# Mutating a nanobody against a RelE/StbE family toxin

The target was an addiction module toxin of the RelE/StbE family, from Alphaproteobacteria.

Target sequence: MRIRATSSAERDLVGIRRYISVDNPRAAQRVVGRIRSSAMRLVDQPEIGRPGERDGTREWVVSGLPYIIVYRVDWTRAEIVLLNVFHGAQDR

Starting nanobody sequence: QVQLVESGGGLVQPGGSLRLSCAASGISINFNRAGWYRQAPGKQRELVARSRVLGEDIYADSVKGRFTISRDNDKSTVYLQMNSLKPEDTAVYYCNIDYYNFRRGRTEESWGQGTQVTVSS

A model of the two together, with the target as the first chain:
Amino acid sequence: MRIRATSSAERDLVGIRRYISVDNPRAAQRVVGRIRSSAMRLVDQPEIGRPGERDGTREWVVSGLPYIIVYRVDWTRAEIVLLNVFHGAQDR
Amino acid sequence: QVQLVESGGGLVQPGGSLRLSCAASGISINFNRAGWYRQAPGKQRELVARSRVLGEDIYADSVKGRFTISRDNDKSTVYLQMNSLKPEDTAVYYCNIDYYNFRRGRTEESWGQGTQVTVSS
Repeated sequence: MRIRATSSAERDLVGIRRYISVDNPRAAQRVVGRIRSSAMRLVDQPEIGRPGERDGTREWVVSGLPYIIVYRVDWTRAEIVLLNVFHGAQDR
Repeated sequence: QVQLVESGGGLVQPGGSLRLSCAASGISINFNRAGWYRQAPGKQRELVARSRVLGEDIYADSVKGRFTISRDNDKSTVYLQMNSLKPEDTAVYYCNIDYYNFRRGRTEESWGQGTQVTVSS
């Protein structure tokens, strides 16, 4: 399985990085790095995330952070498609 | 919707203490910026204290050593402990939170209605 991020997911990560960078640029890089590293877990365990709000999506909670990765598994293409990253206590 | 409710203001003698609370609903303060501002009559609103996402808290010079900001992420509440109060601290105190709005792709902020602190000489 390989990972692909949509433009929407990449935009979410840029937004998180910029928001945290106001106070701490080095911490912002580490947080985004942790989110991306956590997403790599999905390569080995594609169905580890819980079912998402929309049919065909799943949600993976990034350990130790309030962020949730929304993704889908494309079994035909053998891809993990990252759709969005949200703050878990925020409306989506 | 995000709502912020301040409490804990009141009348206090110089040298006294107060603890302000700001309860947030509709959003968590975890990994979001929060702070306290104040506005005295006829003056501009000024930053008092800011709790950063990561890093040390920021204080206005006039309150350093006397005021302490803290947060309780589980209760989604920001506190301001105010010690050694002076008449100059008399103001309406406002809670502020900002956050990245993922739907709109921008940072947004919310303000409470304010709580009055009066330090009578």

The site on the target combined a helical face bearing I16, Y19, I20 and D23, a patch around P66 and Y67, and the strand and tail running from V85 to R92. The binder, a nanobody of 121 residues, met it with all three binding loops, CDR1 to CDR3.

All structures and binding effects here were computed rather than measured, and may be mistaken. Each design was made from, and compared with, the best one so far, called the template.

## F to L at position 102

With F to L at position 102, the binder was predicted to underperform the template by far. In CDR3, the phenylalanine had rested against target D12, I16, V85, F86, H87 and Q90. The leucine design had no reliable pose, perhaps because a smaller side chain could not span that surface.

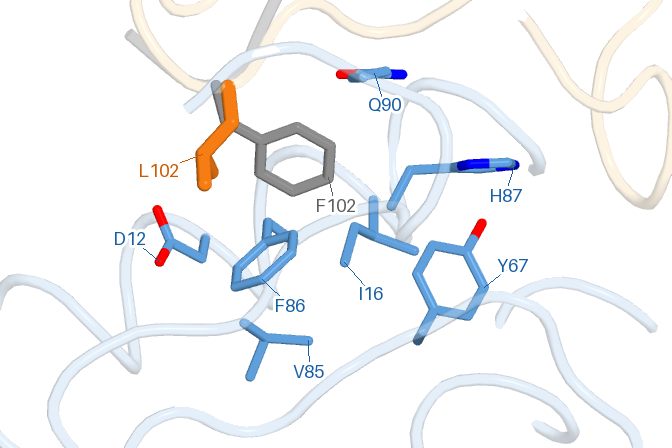
F to L at position 102, with the old side chain gray, the new one orange, and target residues including I16, F86 and H87 blue. Dashes in these pictures mark polar contacts in a single prediction; the text goes by what most predictions agree on, which may be fewer bonds.

## R to W at position 33 and L to V at position 54

After these two mutations, predicted affinity was far lower. Binder R33 in CDR1 had hydrogen-bonded to target Y19 and touched V22, while binder L54 in CDR2 had met target A27. The design could not be placed with confidence, and neither mutation could be blamed alone.

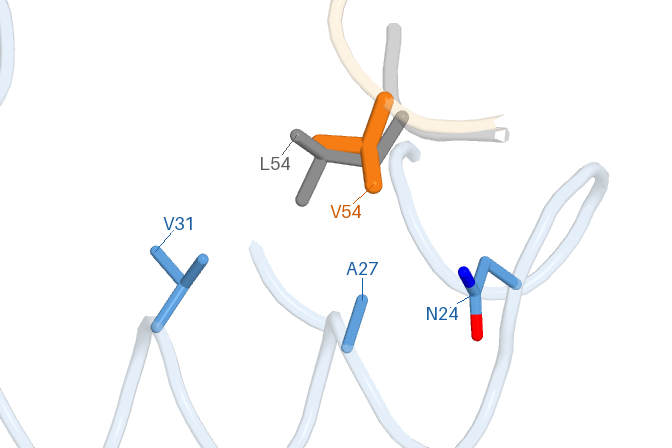
L to V at position 54, laid onto the template's pose near target N24, A27 and V31.

## R to A at position 104

The design with R to A at position 104 probably bound about equally, by the prediction. Neither side chain at this CDR3 position kept a steady contact with the target, which may explain the indifference. The template retained arginine.

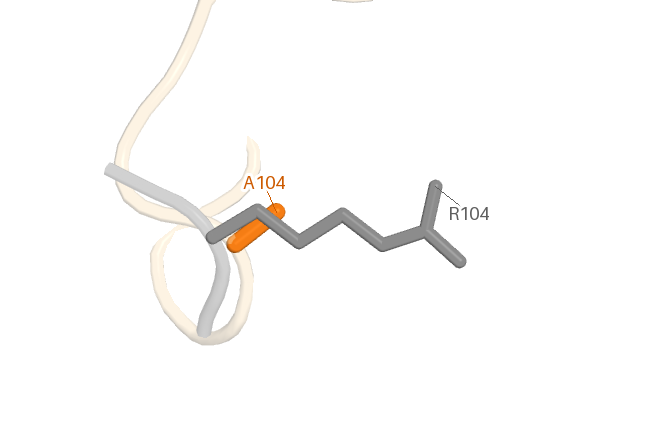
R to A at position 104, with no target residue near enough to be drawn.

## N to V at position 32 and D to N at position 98

Set against the template, this design showed superior modelled binding, and both mutations were carried forward. Binder position 32 only grazed the target before and after. Binder N98 kept a backbone hydrogen bond to target Y19 but lost the aspartate's other bond to it.

Elsewhere, binder I27 gained contact with target Q90, while binder Y100 and F102 lost their backbone bonds to that residue, and F102 left target D12. These exchanges did not clearly explain the gain.

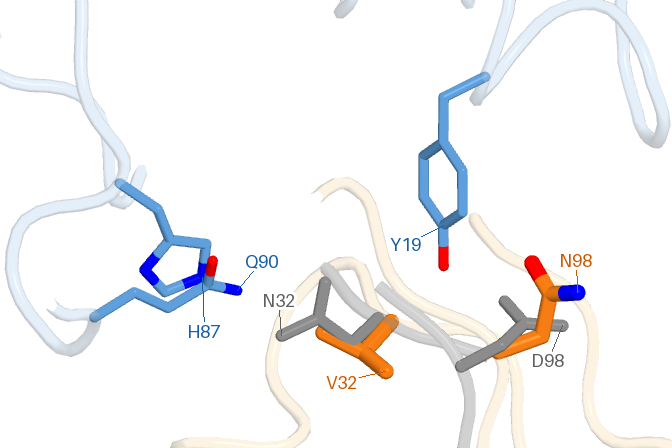
N to V at position 32 and D to N at position 98, with target Y19, H87 and Q90.

## Y to D at position 100

The design with Y to D at position 100 was expected to lose much of its affinity. The CDR3 tyrosine had lain against target G15 and Y19, and no dependable pose emerged with aspartate. Glycine leaves room on a helix for a ring to lie flat, a role that a short, charged side chain probably could not fill.

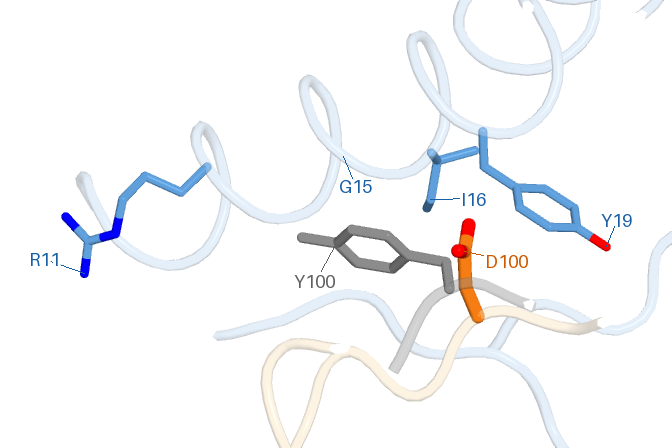
Y to D at position 100, with target R11, G15, I16 and Y19.

## N to Q at position 30 and F to Y at position 102

The computed interaction of this design lost a great deal of strength against the template. Binder Q30 kept the backbone bond to target H87 and added contact with P66. Binder Y102 reached target Q90 but lost Y67 and V85. Despite new contacts elsewhere, the added hydroxyl may have fitted poorly, though its effect was not isolated.

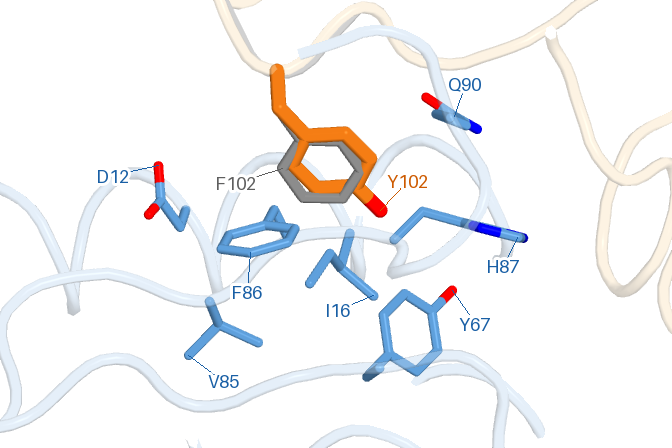
F to Y at position 102, with target residues including Y67, V85 and Q90.

## R to F at position 33 and Y to N at position 99

With this pair, the binder was predicted to fall far short of the template. Binder R33 had by now added a salt bridge with target D23, which phenylalanine could not make, whereas binder Y99 had only brushed target Y19 and Q90. Losing the arginine seemed the likelier cause, but the new pose was too uncertain to tell.

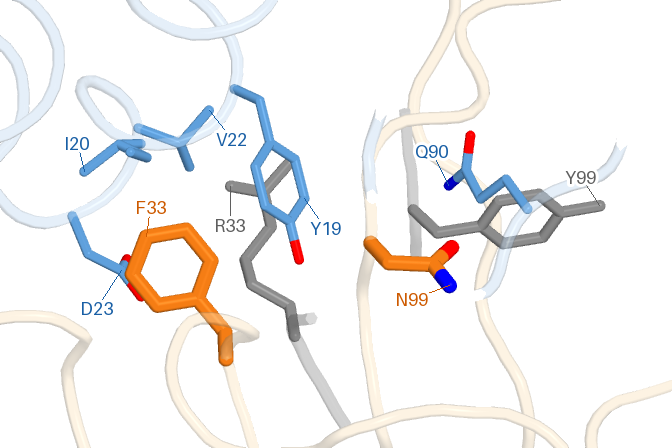
R to F at position 33 and Y to N at position 99, with target residues including Y19, D23 and Q90.

## L to F at position 54

After L to F at position 54, predicted affinity was about the same. Leucine had touched target A27, and the larger ring also reached I20, N24 and V31. The wider contact brought no evident benefit, so leucine stayed.

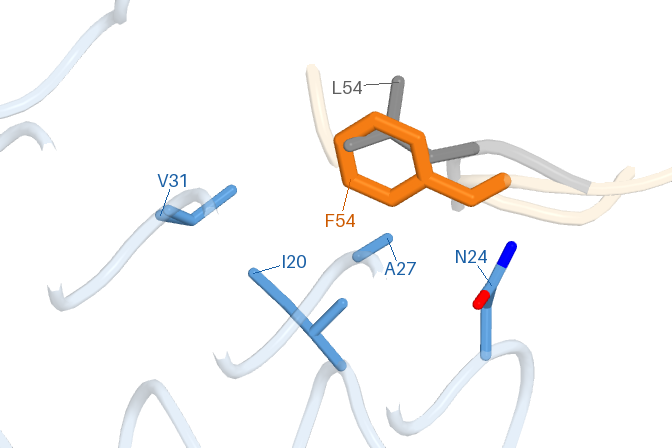
L to F at position 54, with target I20, N24, A27 and V31.

## V to Q at position 32

By the prediction, the design with V to Q at position 32 probably bound worse. Valine had scarcely met the target, whereas glutamine hydrogen-bonded to target Y19 and H87. Polar groups shed water to form such bonds, and that cost may have outweighed the return.

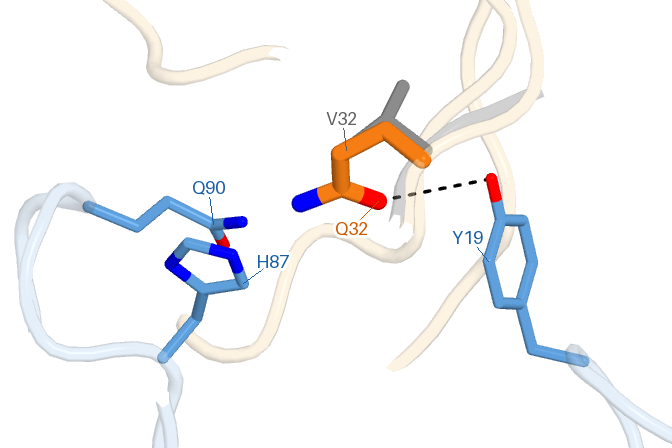
V to Q at position 32, with target Y19, H87 and Q90.

## R to L at position 33

Compared with the template, the design with R to L at position 33 had far inferior modelled binding and no trustworthy pose. This single mutation isolated the arginine, suggesting that a hydrophobic side chain could not replace its salt bridge to target D23 and its hydrogen bond to the Y19 backbone.

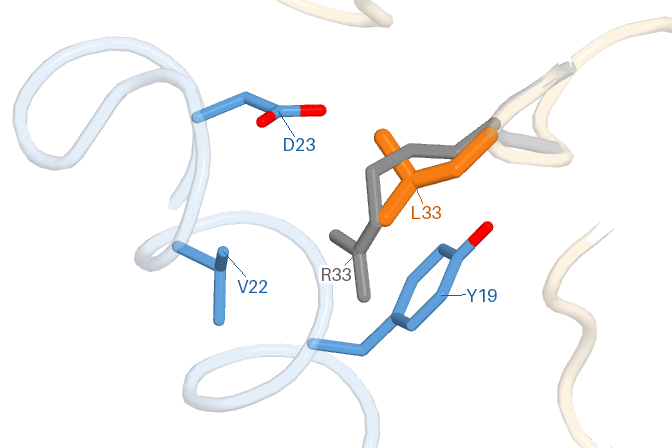
R to L at position 33, laid onto the template's pose near target Y19, V22 and D23.

## V to N at position 53 and T to W at position 107

This design was expected to lose affinity heavily. Binder V53 in CDR2 and T107 in CDR3 had both leaned on target Y19. The nanobody now adopted another pose, with its N53 bonded to target E53 and its W107 against target R50 and V61. Either mutation might have displaced it.

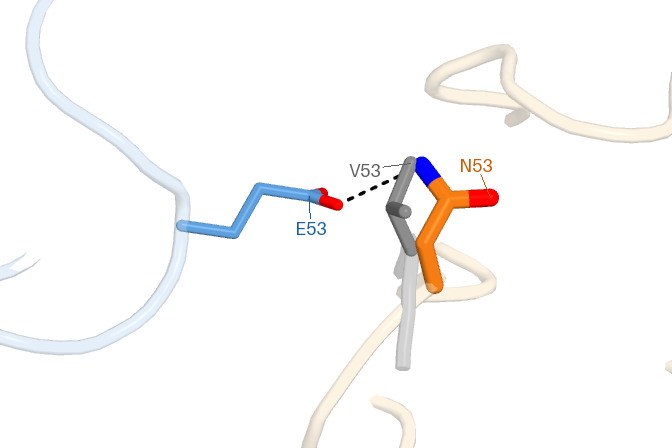
V to N at position 53 near target E53, with the old binder laid onto the new pose.

## G to R at position 55

With G to R at position 55, the computed interaction gained strength, and this design became the template. Glycine in CDR2 had made no lasting contact. Arginine lay against target D23 and hydrogen-bonded to its backbone, plausibly securing the end of the helix. Binder N30 also gained contact with target P66, and binder F102 with target D12.

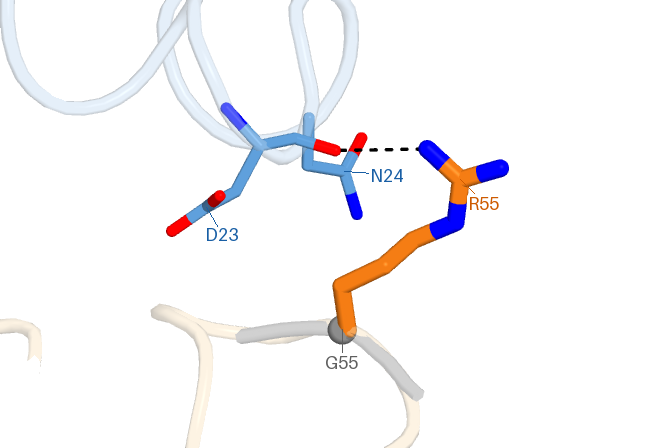
G to R at position 55, with target D23 and N24.

## F to L at position 31 and V to S at position 53

With both mutations, the binder was predicted to underperform the template by a wide margin. Binder L31 kept target P66 and traded L65 for Y67. Binder V53 had touched target I20 and made a backbone bond to D23, but serine held no steady contact, a possible source of the loss.

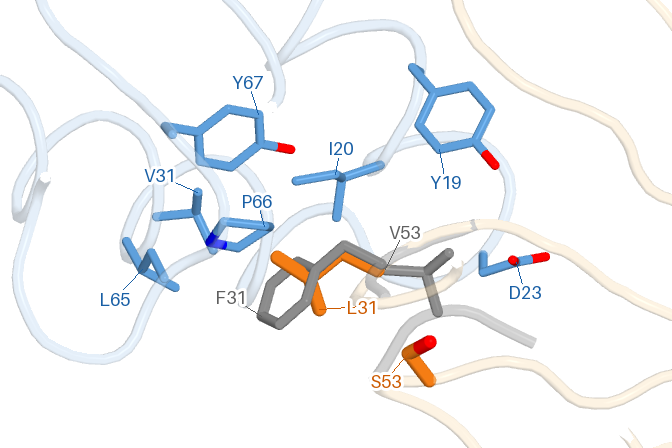
F to L at position 31 and V to S at position 53, with target residues including I20, D23, P66 and Y67.

## R to K at position 33 and F to Y at position 102

After these two conservative mutations, predicted affinity was far lower, and no convincing pose remained. Lysine kept the charge suited to target D23 but lacked arginine's broad hydrogen-bonding group. Tyrosine added a hydroxyl to the ring that had met target I16 and V85. Either could have been responsible.

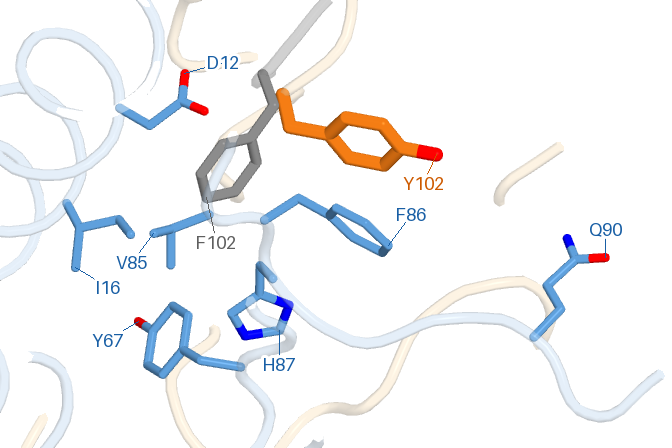
F to Y at position 102, with target residues including I16, V85 and F86.

## N to D at position 30 and F to L at position 31

Set against the template, this design had superior modelled binding and replaced it. Binder D30 kept asparagine's contacts with target P66 and H87, binder L31 again traded target L65 for Y67, and binder F102 regained its backbone bond to target Q90. Neither mutation could take sole credit, but the result suggested that serine had caused the earlier loss involving L31.

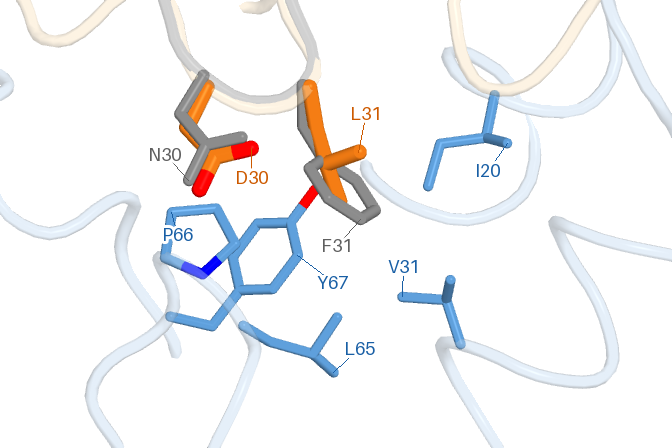
N to D at position 30 and F to L at position 31, with target residues including L65, P66 and Y67.

## V to I at position 53 and F to P at position 102

This design was expected to lose affinity. Binder I53 preserved valine's contacts with target Y19, I20 and D23, whereas binder P102 touched only target F86. The missing ring was therefore the more plausible cause.

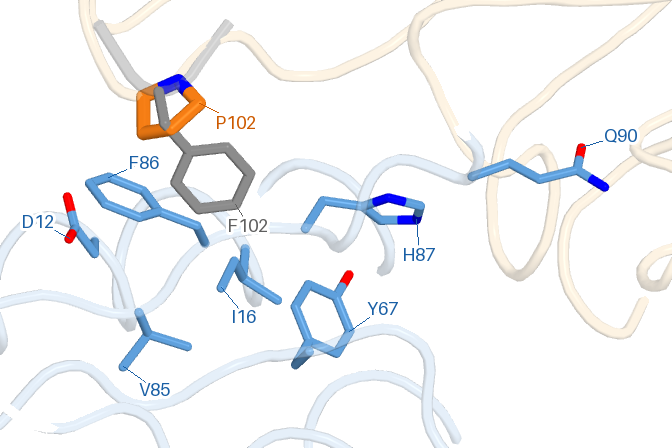
F to P at position 102, with target residues including I16, F86 and H87.

## R to L at position 52

With R to L at position 52, the computed interaction kept roughly the template's strength. Both side chains rested against target D23, suggesting that charge was dispensable at this CDR2 position. The mutation was not adopted.

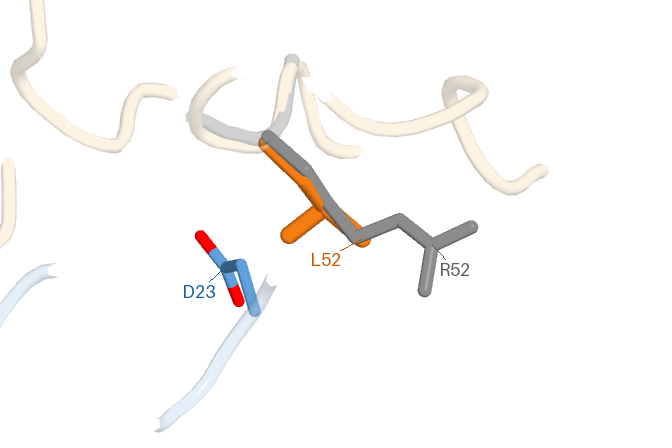
R to L at position 52, with target D23.

## The final design

The best design carried N to D at position 30, F to L at position 31, N to V at position 32, G to R at position 55 and D to N at position 98. Its predicted binding was far better than that of the starting nanobody.

Final sequence: QVQLVESGGGLVQPGGSLRLSCAASGISIDLVRAGWYRQAPGKQRELVARSRVLREDIYADSVKGRFTISRDNDKSTVYLQMNSLKPEDTAVYYCNINYYNFRRGRTEESWGQGTQVTVSS

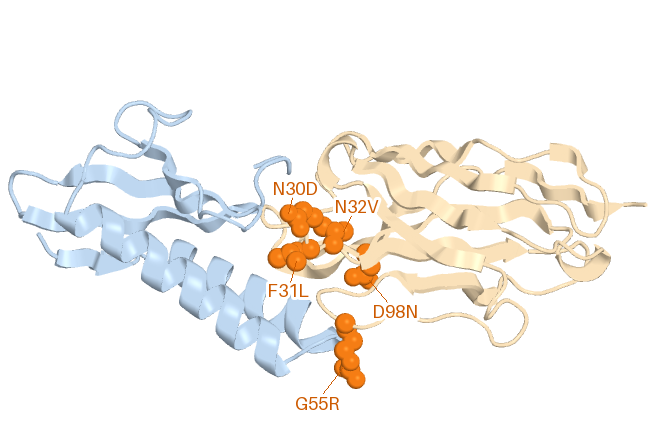
The final complex, with the target pale blue, the binder pale orange and the mutated side chains as orange spheres.

## What the target wanted from a binder

The predictions favored aromatic side chains in CDR3: phenylalanine at binder position 102, between target I16 and the V85 to H87 strand, and tyrosine at 100, over target G15 and Y19. Around target Y19, I20 and D23, they favored arginine at binder positions 33 and 55 and a branched hydrophobic residue such as valine at 53. Binder D30 with L31, and V32 with N98, were favored as pairs.

The predictions argued against leucine at binder position 33 or 102, aspartate at 100 and glutamine at 32. Tyrosine at 102 and polar residues at 53 also looked unfavorable, though only tried alongside other mutations. Binder positions 52, 54 and 104 tolerated the substitutions made, and extra contacts alone did not ensure stronger predicted binding.